# Side-chain swaps in a minibinder against a PaaI family thioesterase

The target is a PaaI family thioesterase from Syntrophomonadaceae, or possibly one domain of it. Its site is a stretch of beta strands and an adjoining loop, where hydrophobic side chains lie among charged and polar ones.

Target sequence: MNSGVNEKLFVLIRDSISKTPFYNLLGLTLNELGPGFAEIGIVTRPEHTNPLGLIHGGVYMAMADAAMGNAVRSLGVKAVTVECSTSLIAASGLNEKMVAQGKVLKAGKSLFFVEASLFCGDKLIAHSKGTFYKAGDIDI

Starting minibinder, 87 residues: SEEEAEEEDLLNMAEDLIEVAEENGEVPSEDAKFLVRKMIEFSSDDSEAAEKFQEAYESDEITLETLREIHEIFERVVAKRRAARGQ

The predicted pose of the binder on its target:
């Protein structure tokens, strides 16, 4: 769903996400893109589990990074991760929908300060803060 | 040029960090260390500036006062490079 991004930019970002091998490996999808906002979704599968049978912490981190990075890209910016810090709050089960909501807190000239909140239903399961570096403008 | 783009980028990063630190009352430690490391690499031909950046990098905490100081030093590094290019 496009919630206020330039249509050409929205299509470019949506298509790039659908073609990213790492996102396809995990099964990440773009649910919504708005100015300075992105929601990334997943349906958890056995391939997402750690040795204890819980959802691997790396999945939470990957979702947070994708949500925050695409929130920056929604502002027309090629984004590279500088720092990402994720607090894992609660576990999630298999065959569940998880979402990561990324939100730009401050848009600097070269640095973008971003947060992500991850949910299973209404339950907050992780929170992340990140800083992204502007590697250039996205051409549209 | 690539050098000019990097100069502008590092100056912008410093300004962004100063602004967020002024707003929040605290310098984002890891972001400041990232910036200073890039300044060291960029300033390898200016030993006086590089030494100042290295001192900041090795400190326990980069304060807002230090961040402002390294920004001013880097502005002078950029000014010297621009003068050498006839700019």
């Amino acid at each position: 769903m496009n919630s206020g991004v330039n249509e050409k930019l929205f299509v470019l970002i949506r298509d790039s996400i659908s073609k990213t091998p790492f996102y396809n490996l995990l099964g990440l999808t773009l649910n919504e893109l708005g100015p300075g906002f992105a929601e990334i979704g997943i349906v958890t599968r056995p391939e997402h589990t750690n040795p204890l049978g819980l959802i691997h912490g790396g999945v939470y981190m990957a979702m947070a990074d994708a949500a925050m990075g695409n929130a920056v890209r929604s502002l027309g910016v090629k984004a590279v991760t500088v720092e990402c810090s994720t607090s894992l709050i609660a576990a999630s089960g298999l065959n569940e929908k998880m979402v990561a909501q990324g939100k730009v807190l401050k848009a600097g000239k070269s640095l973008f300060f971003v947060e992500a909140s991850l949910f299973c239903g209404d339950k907050l399961i992780a929170h992340s803060k990140g800083t992204f570096y502007k590697a250039g403008d996205i051409d549209i | 040029s690539e050098e000019e783009a990097e100069e502008e980028d590092l100056l912008n990063m410093a300004e962004d960090l100063i602004e967020v630190a002024e707003e929040n009352g605290e310098v984002p430690s890891e972001d400041a260390k990232f910036l200073v490391r890039k300044m060291i690499e960029f300033s390898s031909d200016d030993s006086e500036a590089a030494e100042k950046f290295q001192e900041a990098y090795e400190s326990d905490e980069i304060t807002l006062e230090t961040l402002r100081e390294i920004h001013e030093i880097f502005e002078r590094v950029v000014a010297k490079r621009r003068a050498a290019r006839g700019q």

The binder's helix 1 lies against target L111, F113 and Y133 and meets the loop from G108 to S110. Helix 2 contacts target V82, E83 and T131.

All structures and binding outcomes here are computed predictions, with no affinity measurements behind them. Each variant makes one swap in the parent, the best design so far, and is compared with it.

## 1. D31Q

What happens when D31Q puts a longer, neutral side chain on helix 2? Predicted affinity decreases. Glutamine keeps the aspartate's hydrogen bond and packing with target T131, but binder L17 loses contact with target F113. The extra length may shift how the helices sit. The parent keeps D31.

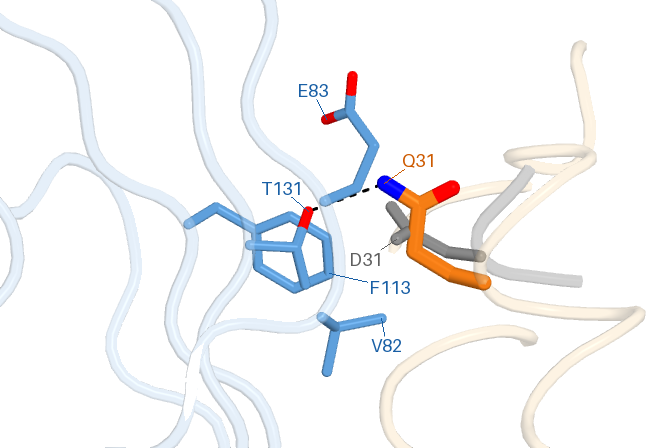
D31Q is shown with the old side chain in gray, the new one in orange, and target V82, E83, F113 and T131 in blue. Dashes in these pictures mark polar contacts in a single prediction; the text goes by what most predictions agree on, which may be fewer bonds.

## 2. N12E

How does the binder respond to N12E, which adds a negative charge to helix 1? It is expected to be a much weaker binder. N12 rests against target K109, so an acid might seem a natural partner, yet the variant cannot be placed on the target with confidence. That leaves no contacts to explain the loss, and the swap is dropped.

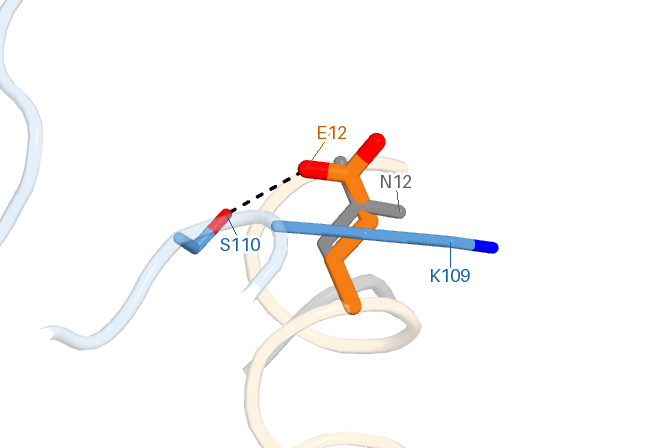
N12E is shown beside target K109 and S110.

## 3. D31R

What does reversing a charge on helix 2 with D31R do? Predicted affinity falls sharply. Aspartate hydrogen bonds to target T131, whereas arginine yields no reliable bound arrangement. A long side chain may not fit here, even with the acidic target E83 nearby. The parent is unchanged.

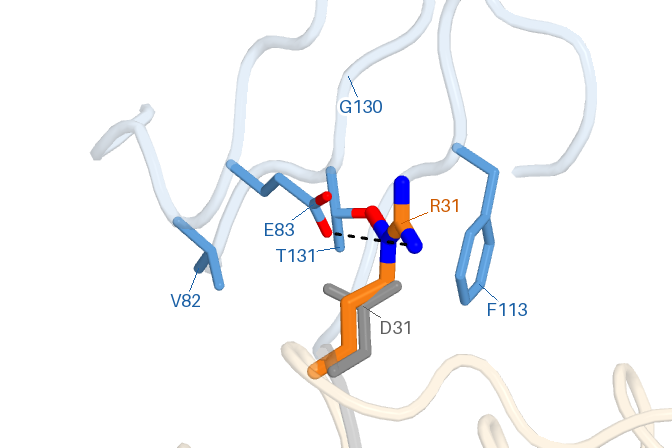
D31R appears with target V82, E83, F113 and T131.

## 4. D16W

How does a large aromatic ring fare in helix 1, with D16W? This variant is expected to be a far weaker binder. D16 nestles against the target loop and hydrogen bonds to the backbone of K109, S110 and L111. Tryptophan cannot accept hydrogen bonds as a carboxylate does, which may be why its complex is uncertain. D16 stays.

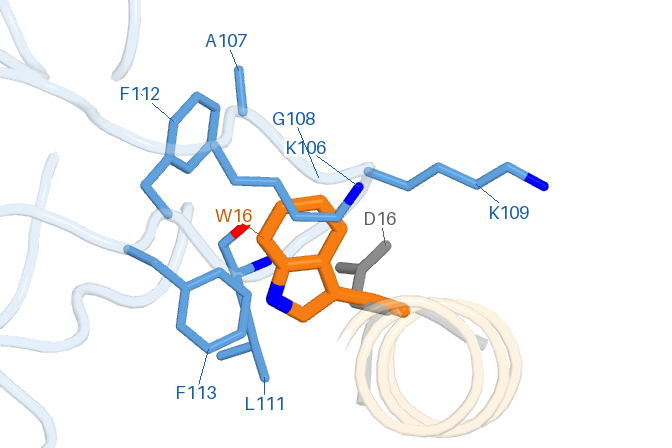
D16W is laid onto the earlier design's pose, near target G108, K109, L111 and F113.

## 5. V20W

And what does the same ring do one turn along helix 1, with V20W? Predicted affinity increases. Valine touches target K106 and F113, and tryptophan keeps both while reaching L105. Its broad ring probably covers more nonpolar surface on these strands. V20W is carried forward.

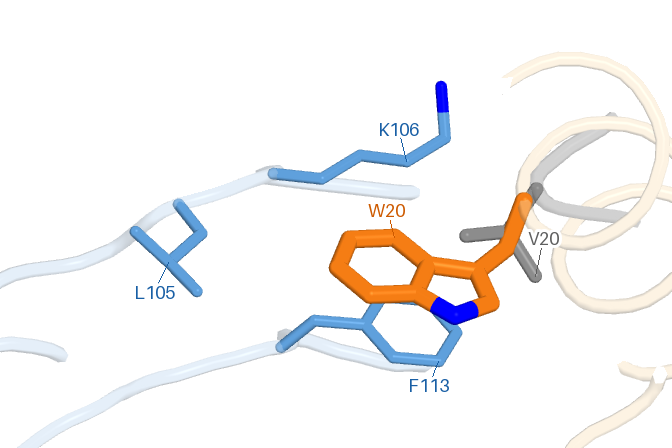
V20W is shown with target L105, K106 and F113.

## 6. W20M

What follows when W20M trades that ring for a flexible hydrophobic chain? The result is expected to be a weaker binder. Methionine contacts target K106 and F113 but, like valine, misses L105. This supports the idea that tryptophan's wider coverage matters, and the parent retains it.

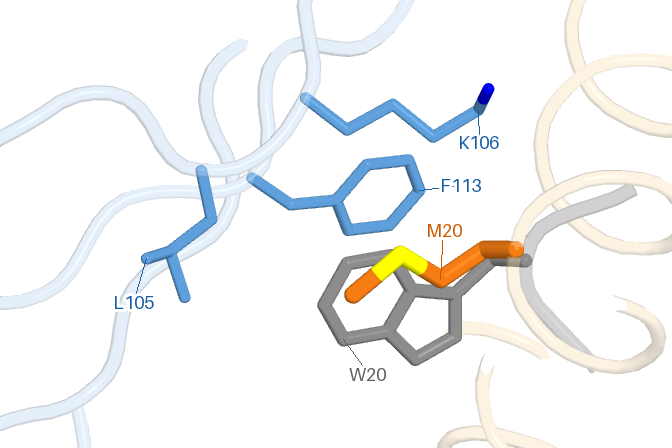
W20M appears beside target L105, K106 and F113.

## 7. N12I

What is the effect of N12I, which makes a polar helix 1 position hydrophobic? Predicted affinity decreases greatly. Isoleucine still lies against target K109 and also touches S110, but the salt bridge from binder E15 to K109 disappears. A branched, nonpolar group may sit poorly beside this polar loop. N12 remains.

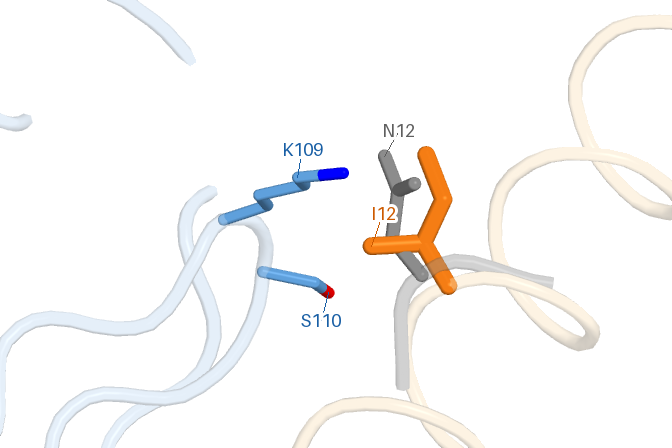
N12I is drawn with target K109 and S110.

## 8. D31Y

How does helix 2 take an aromatic side chain, with D31Y? A much weaker binder is expected. The parent's aspartate sits against target T131, while the tyrosine variant has no trustworthy placement. Taken with glutamine and arginine, this suggests that space is limited at position 31. The swap is set aside.

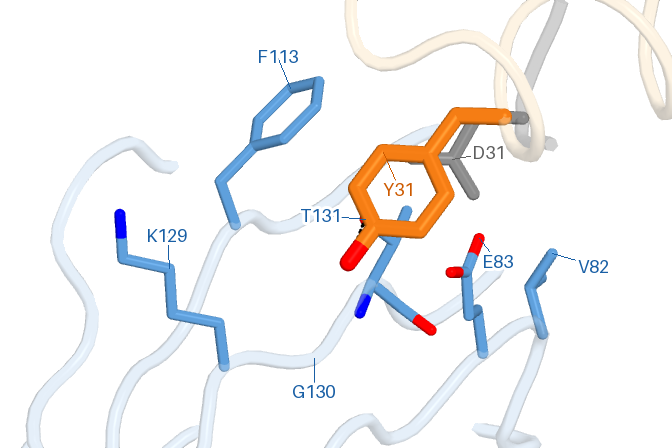
D31Y is shown among target V82, E83, F113, K129 and T131.

## 9. D16L

What if D16L replaces the helix 1 aspartate with a nonpolar residue of similar shape? Predicted affinity drops steeply, and the binding geometry becomes uncertain. Leucine is much smaller than tryptophan, but its side chain is likewise unable to accept hydrogen bonds from the backbone of target K109, S110 and L111. Losing those bonds is the likely common cause. The parent keeps D16.

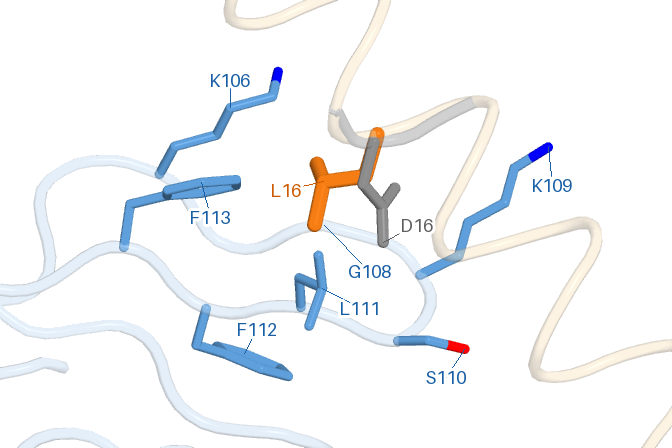
D16L is overlaid on the earlier design's pose, with target G108, K109, S110 and L111.

## 10. F34M

What comes of F34M, which exchanges a rigid ring on helix 2 for a flexible chain? This variant is expected to be a stronger binder. Phenylalanine packs against target V82, which methionine only grazes. Elsewhere, binder D16 gains contact with target F113, and binder D31 comes close to the similarly charged target E83.

The binder may settle differently, though these mixed changes do not clearly explain the gain. V20W/F34M becomes the parent.

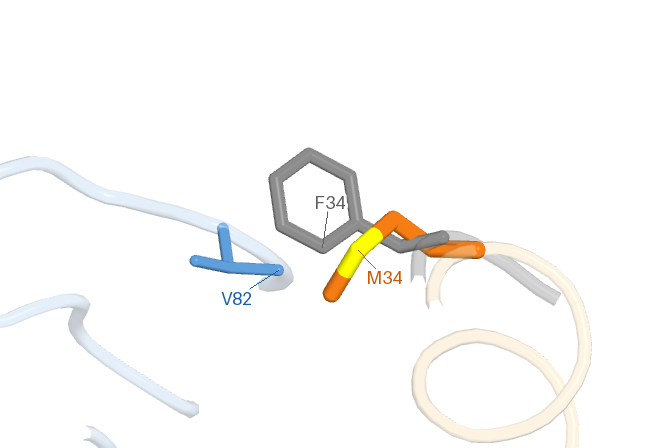
F34M is shown next to target V82.

## 11. L17E

How does L17E, an acid in place of a helix 1 leucine, affect binding? Predicted affinity goes down. Glutamate reaches the same target residues as leucine, L111 and F113. Both are hydrophobic, so the carboxylate probably gives up water without gaining a polar partner. L17 is retained.

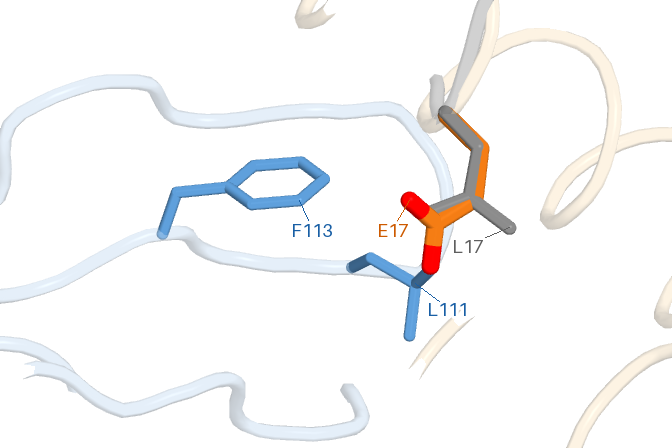
L17E appears with target L111 and F113.

## 12. N12E

What does N12E do now that the parent carries V20W/F34M? It is expected to give a weaker binder, though the drop is smaller than before. Glutamate keeps the contact with target K109 and adds a hydrogen bond to S110, while binder M13 loses its packing against target Y133.

As with isoleucine, a local gain comes with a loss elsewhere, suggesting that asparagine better suits the seating of helix 1. N12 stays.

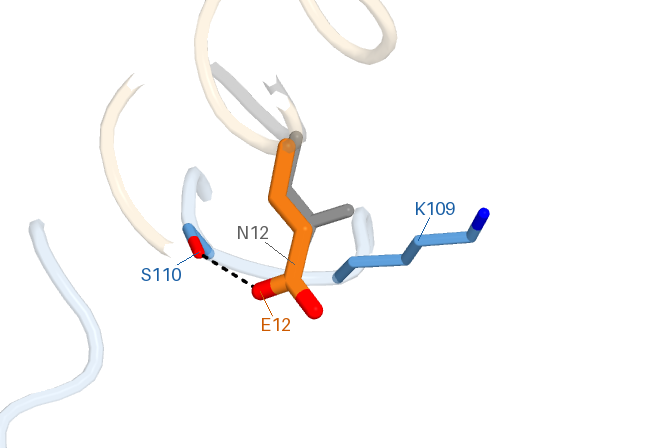
N12E is drawn beside target K109 and S110.

## 13. P28Y

What happens when P28Y places an aromatic ring in the loop between helices 1 and 2? Predicted affinity is about the same. Proline only brushes target F113, whereas tyrosine lies against F113, K129 and T131. However, binder M13 loses target Y133, and binder E30 loses its packing with target E83. The gains and losses may cancel, and the parent keeps proline.

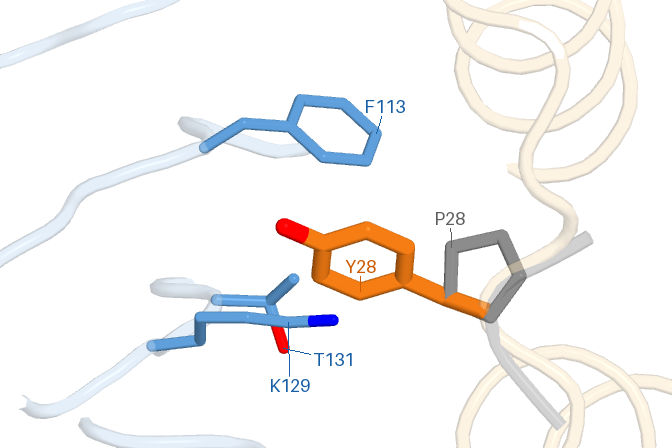
P28Y is shown with target F113, K129 and T131.

## 14. D31A

What does trimming a helix 2 side chain to a methyl group with D31A do? Predicted affinity rises. Alanine still touches target T131, giving up the hydrogen bond but also removing a negative charge near target E83. Binder P28 now packs against target F113, and binder M34 and K38 against target Y133. Binder D16 loses its packing with target K109, and binder E23 its salt bridge to target K106.

Charge relief alone seems insufficient, since neutral glutamine lowers predicted affinity in an earlier parent. Small size probably lets helix 2 fit more snugly. V20W/D31A/F34M is the new parent.

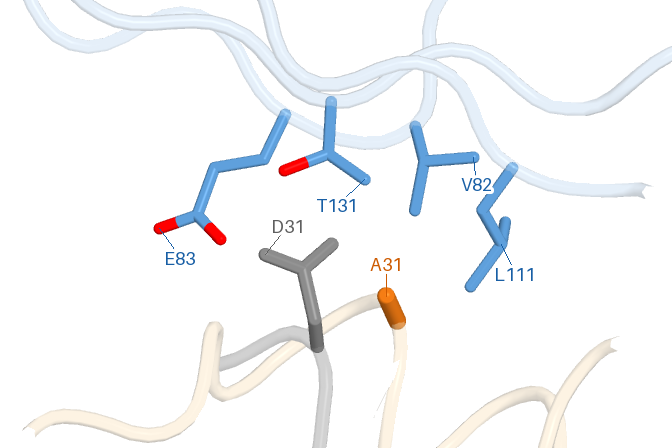
D31A appears among target V82, E83, L111 and T131.

## 15. S29Q

How does lengthening a polar residue on helix 2 with S29Q play out? The variant is expected to bind about as well as the parent. Serine and glutamine both make only glancing contact with target E83, so the added length seems to find no useful partner. S29 is kept.

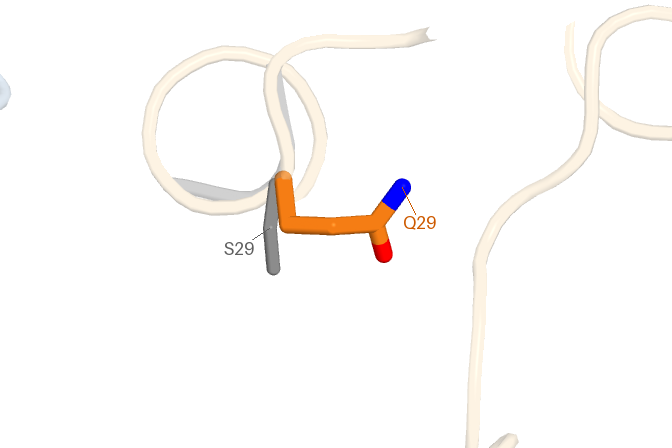
S29Q is shown with no target residue close enough to be drawn.

## 16. E26W

What results from E26W, which turns an acid in the binder's loop into a large aromatic? Predicted affinity is essentially unchanged. A salt bridge with target K129 gives way to packing against the same lysine, and binder P28 gains contact with target T131. The exchange appears roughly even, and it is not carried forward.

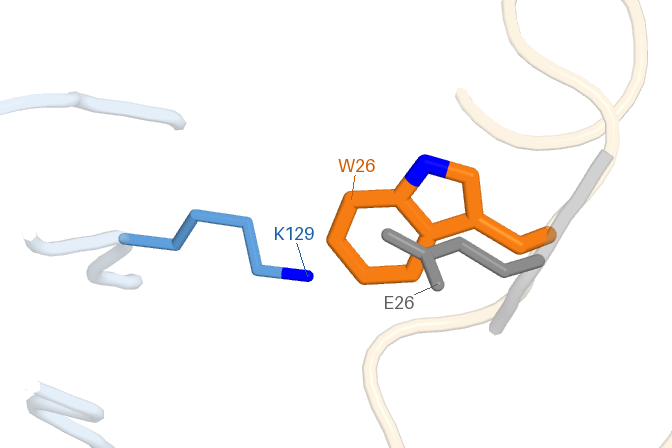
E26W is drawn next to target K129.

## 17. D9A

What does shortening a helix 1 aspartate with D9A bring? A weaker binder is expected. D9 hydrogen bonds to target S110 and Y133 and rests against the tyrosine. Alanine offers only a backbone hydrogen bond to S110, and binder K38 also loses contact with Y133. The carboxylate seems well matched to these hydroxyl-bearing residues, and it stays.

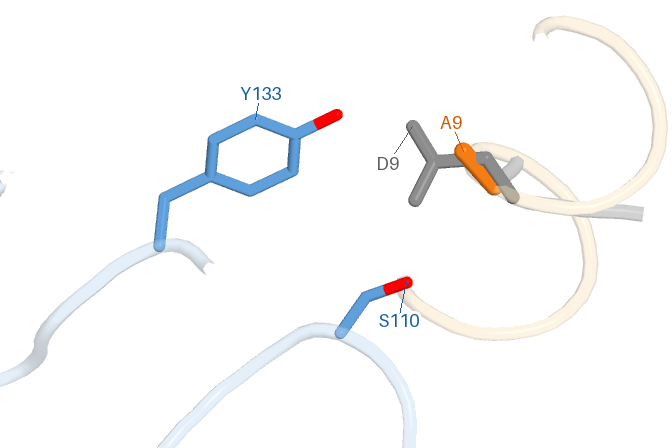
D9A is shown with target S110 and Y133.

## 18. E15P

How does the design fare when E15P puts proline into helix 1? Predicted affinity decreases. The salt bridge to target K109 is lost, and proline makes no lasting contact with the target. Binder D9 gains a backbone hydrogen bond to target S110 and binder E23 regains its salt bridge to target K106, but these apparently do not compensate. Proline lacks a backbone NH and may also distort the helix. The parent keeps E15.

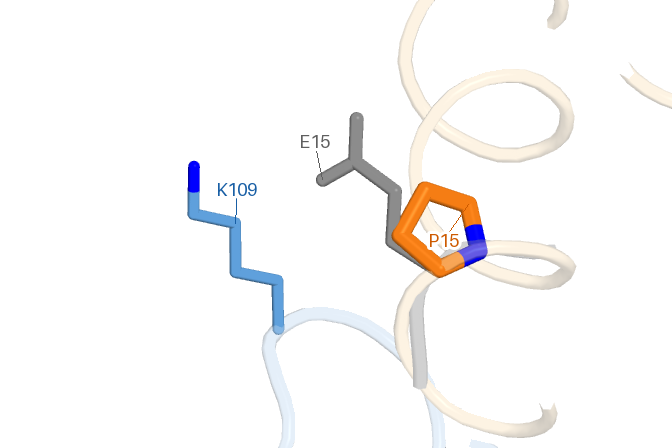
E15P appears beside target K109.

## What this target wants from a binder

The best design of the series is V20W/D31A/F34M. It is expected to be a much stronger binder than the start, and its interface is predicted with confidence.

Final sequence: SEEEAEEEDLLNMAEDLIEWAEENGEVPSEAAKMLVRKMIEFSSDDSEAAEKFQEAYESDEITLETLREIHEIFERVVAKRRAARGQ

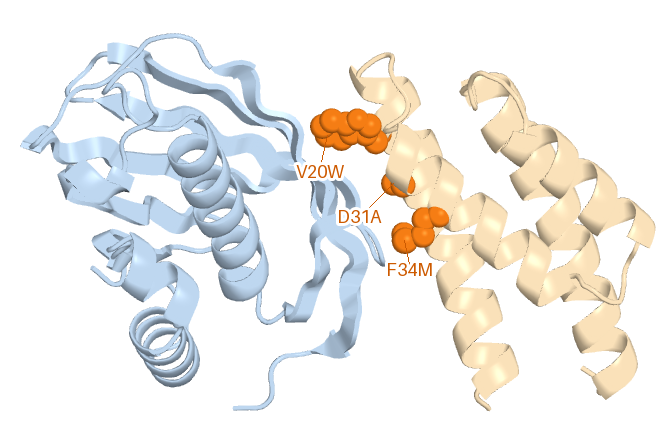
The whole final complex is shown with the target in pale blue, the binder in pale orange, and the side chains of V20W/D31A/F34M as orange spheres.

Around the target's loop, the predictions favor specific polar side chains on helix 1. Binder D16 hydrogen bonds to the backbone of target K109, S110 and L111, and binder D9 to target S110 and Y133. Binder N12 and E15 both meet target K109, through packing and a salt bridge respectively.

Over the strands, they favor hydrophobic side chains sized to the space. Binder M13 and L17 between them cover target L111, F113 and Y133, and a broad tryptophan at binder position 20 spans target L105, K106 and F113. On helix 2, a small alanine at position 31 suits target T131, and methionine is preferred to phenylalanine at position 34, near target V82 and Y133.

The predictions disfavor side chains larger than aspartate at binder position 31, nonpolar replacements for D9 or D16, glutamate or isoleucine at 12, an acid at 17 and proline at 15. The swaps tried at 26, 28 and 29 make little difference. An added contact need not raise predicted affinity, so each swap is best judged by what happens across the whole interface.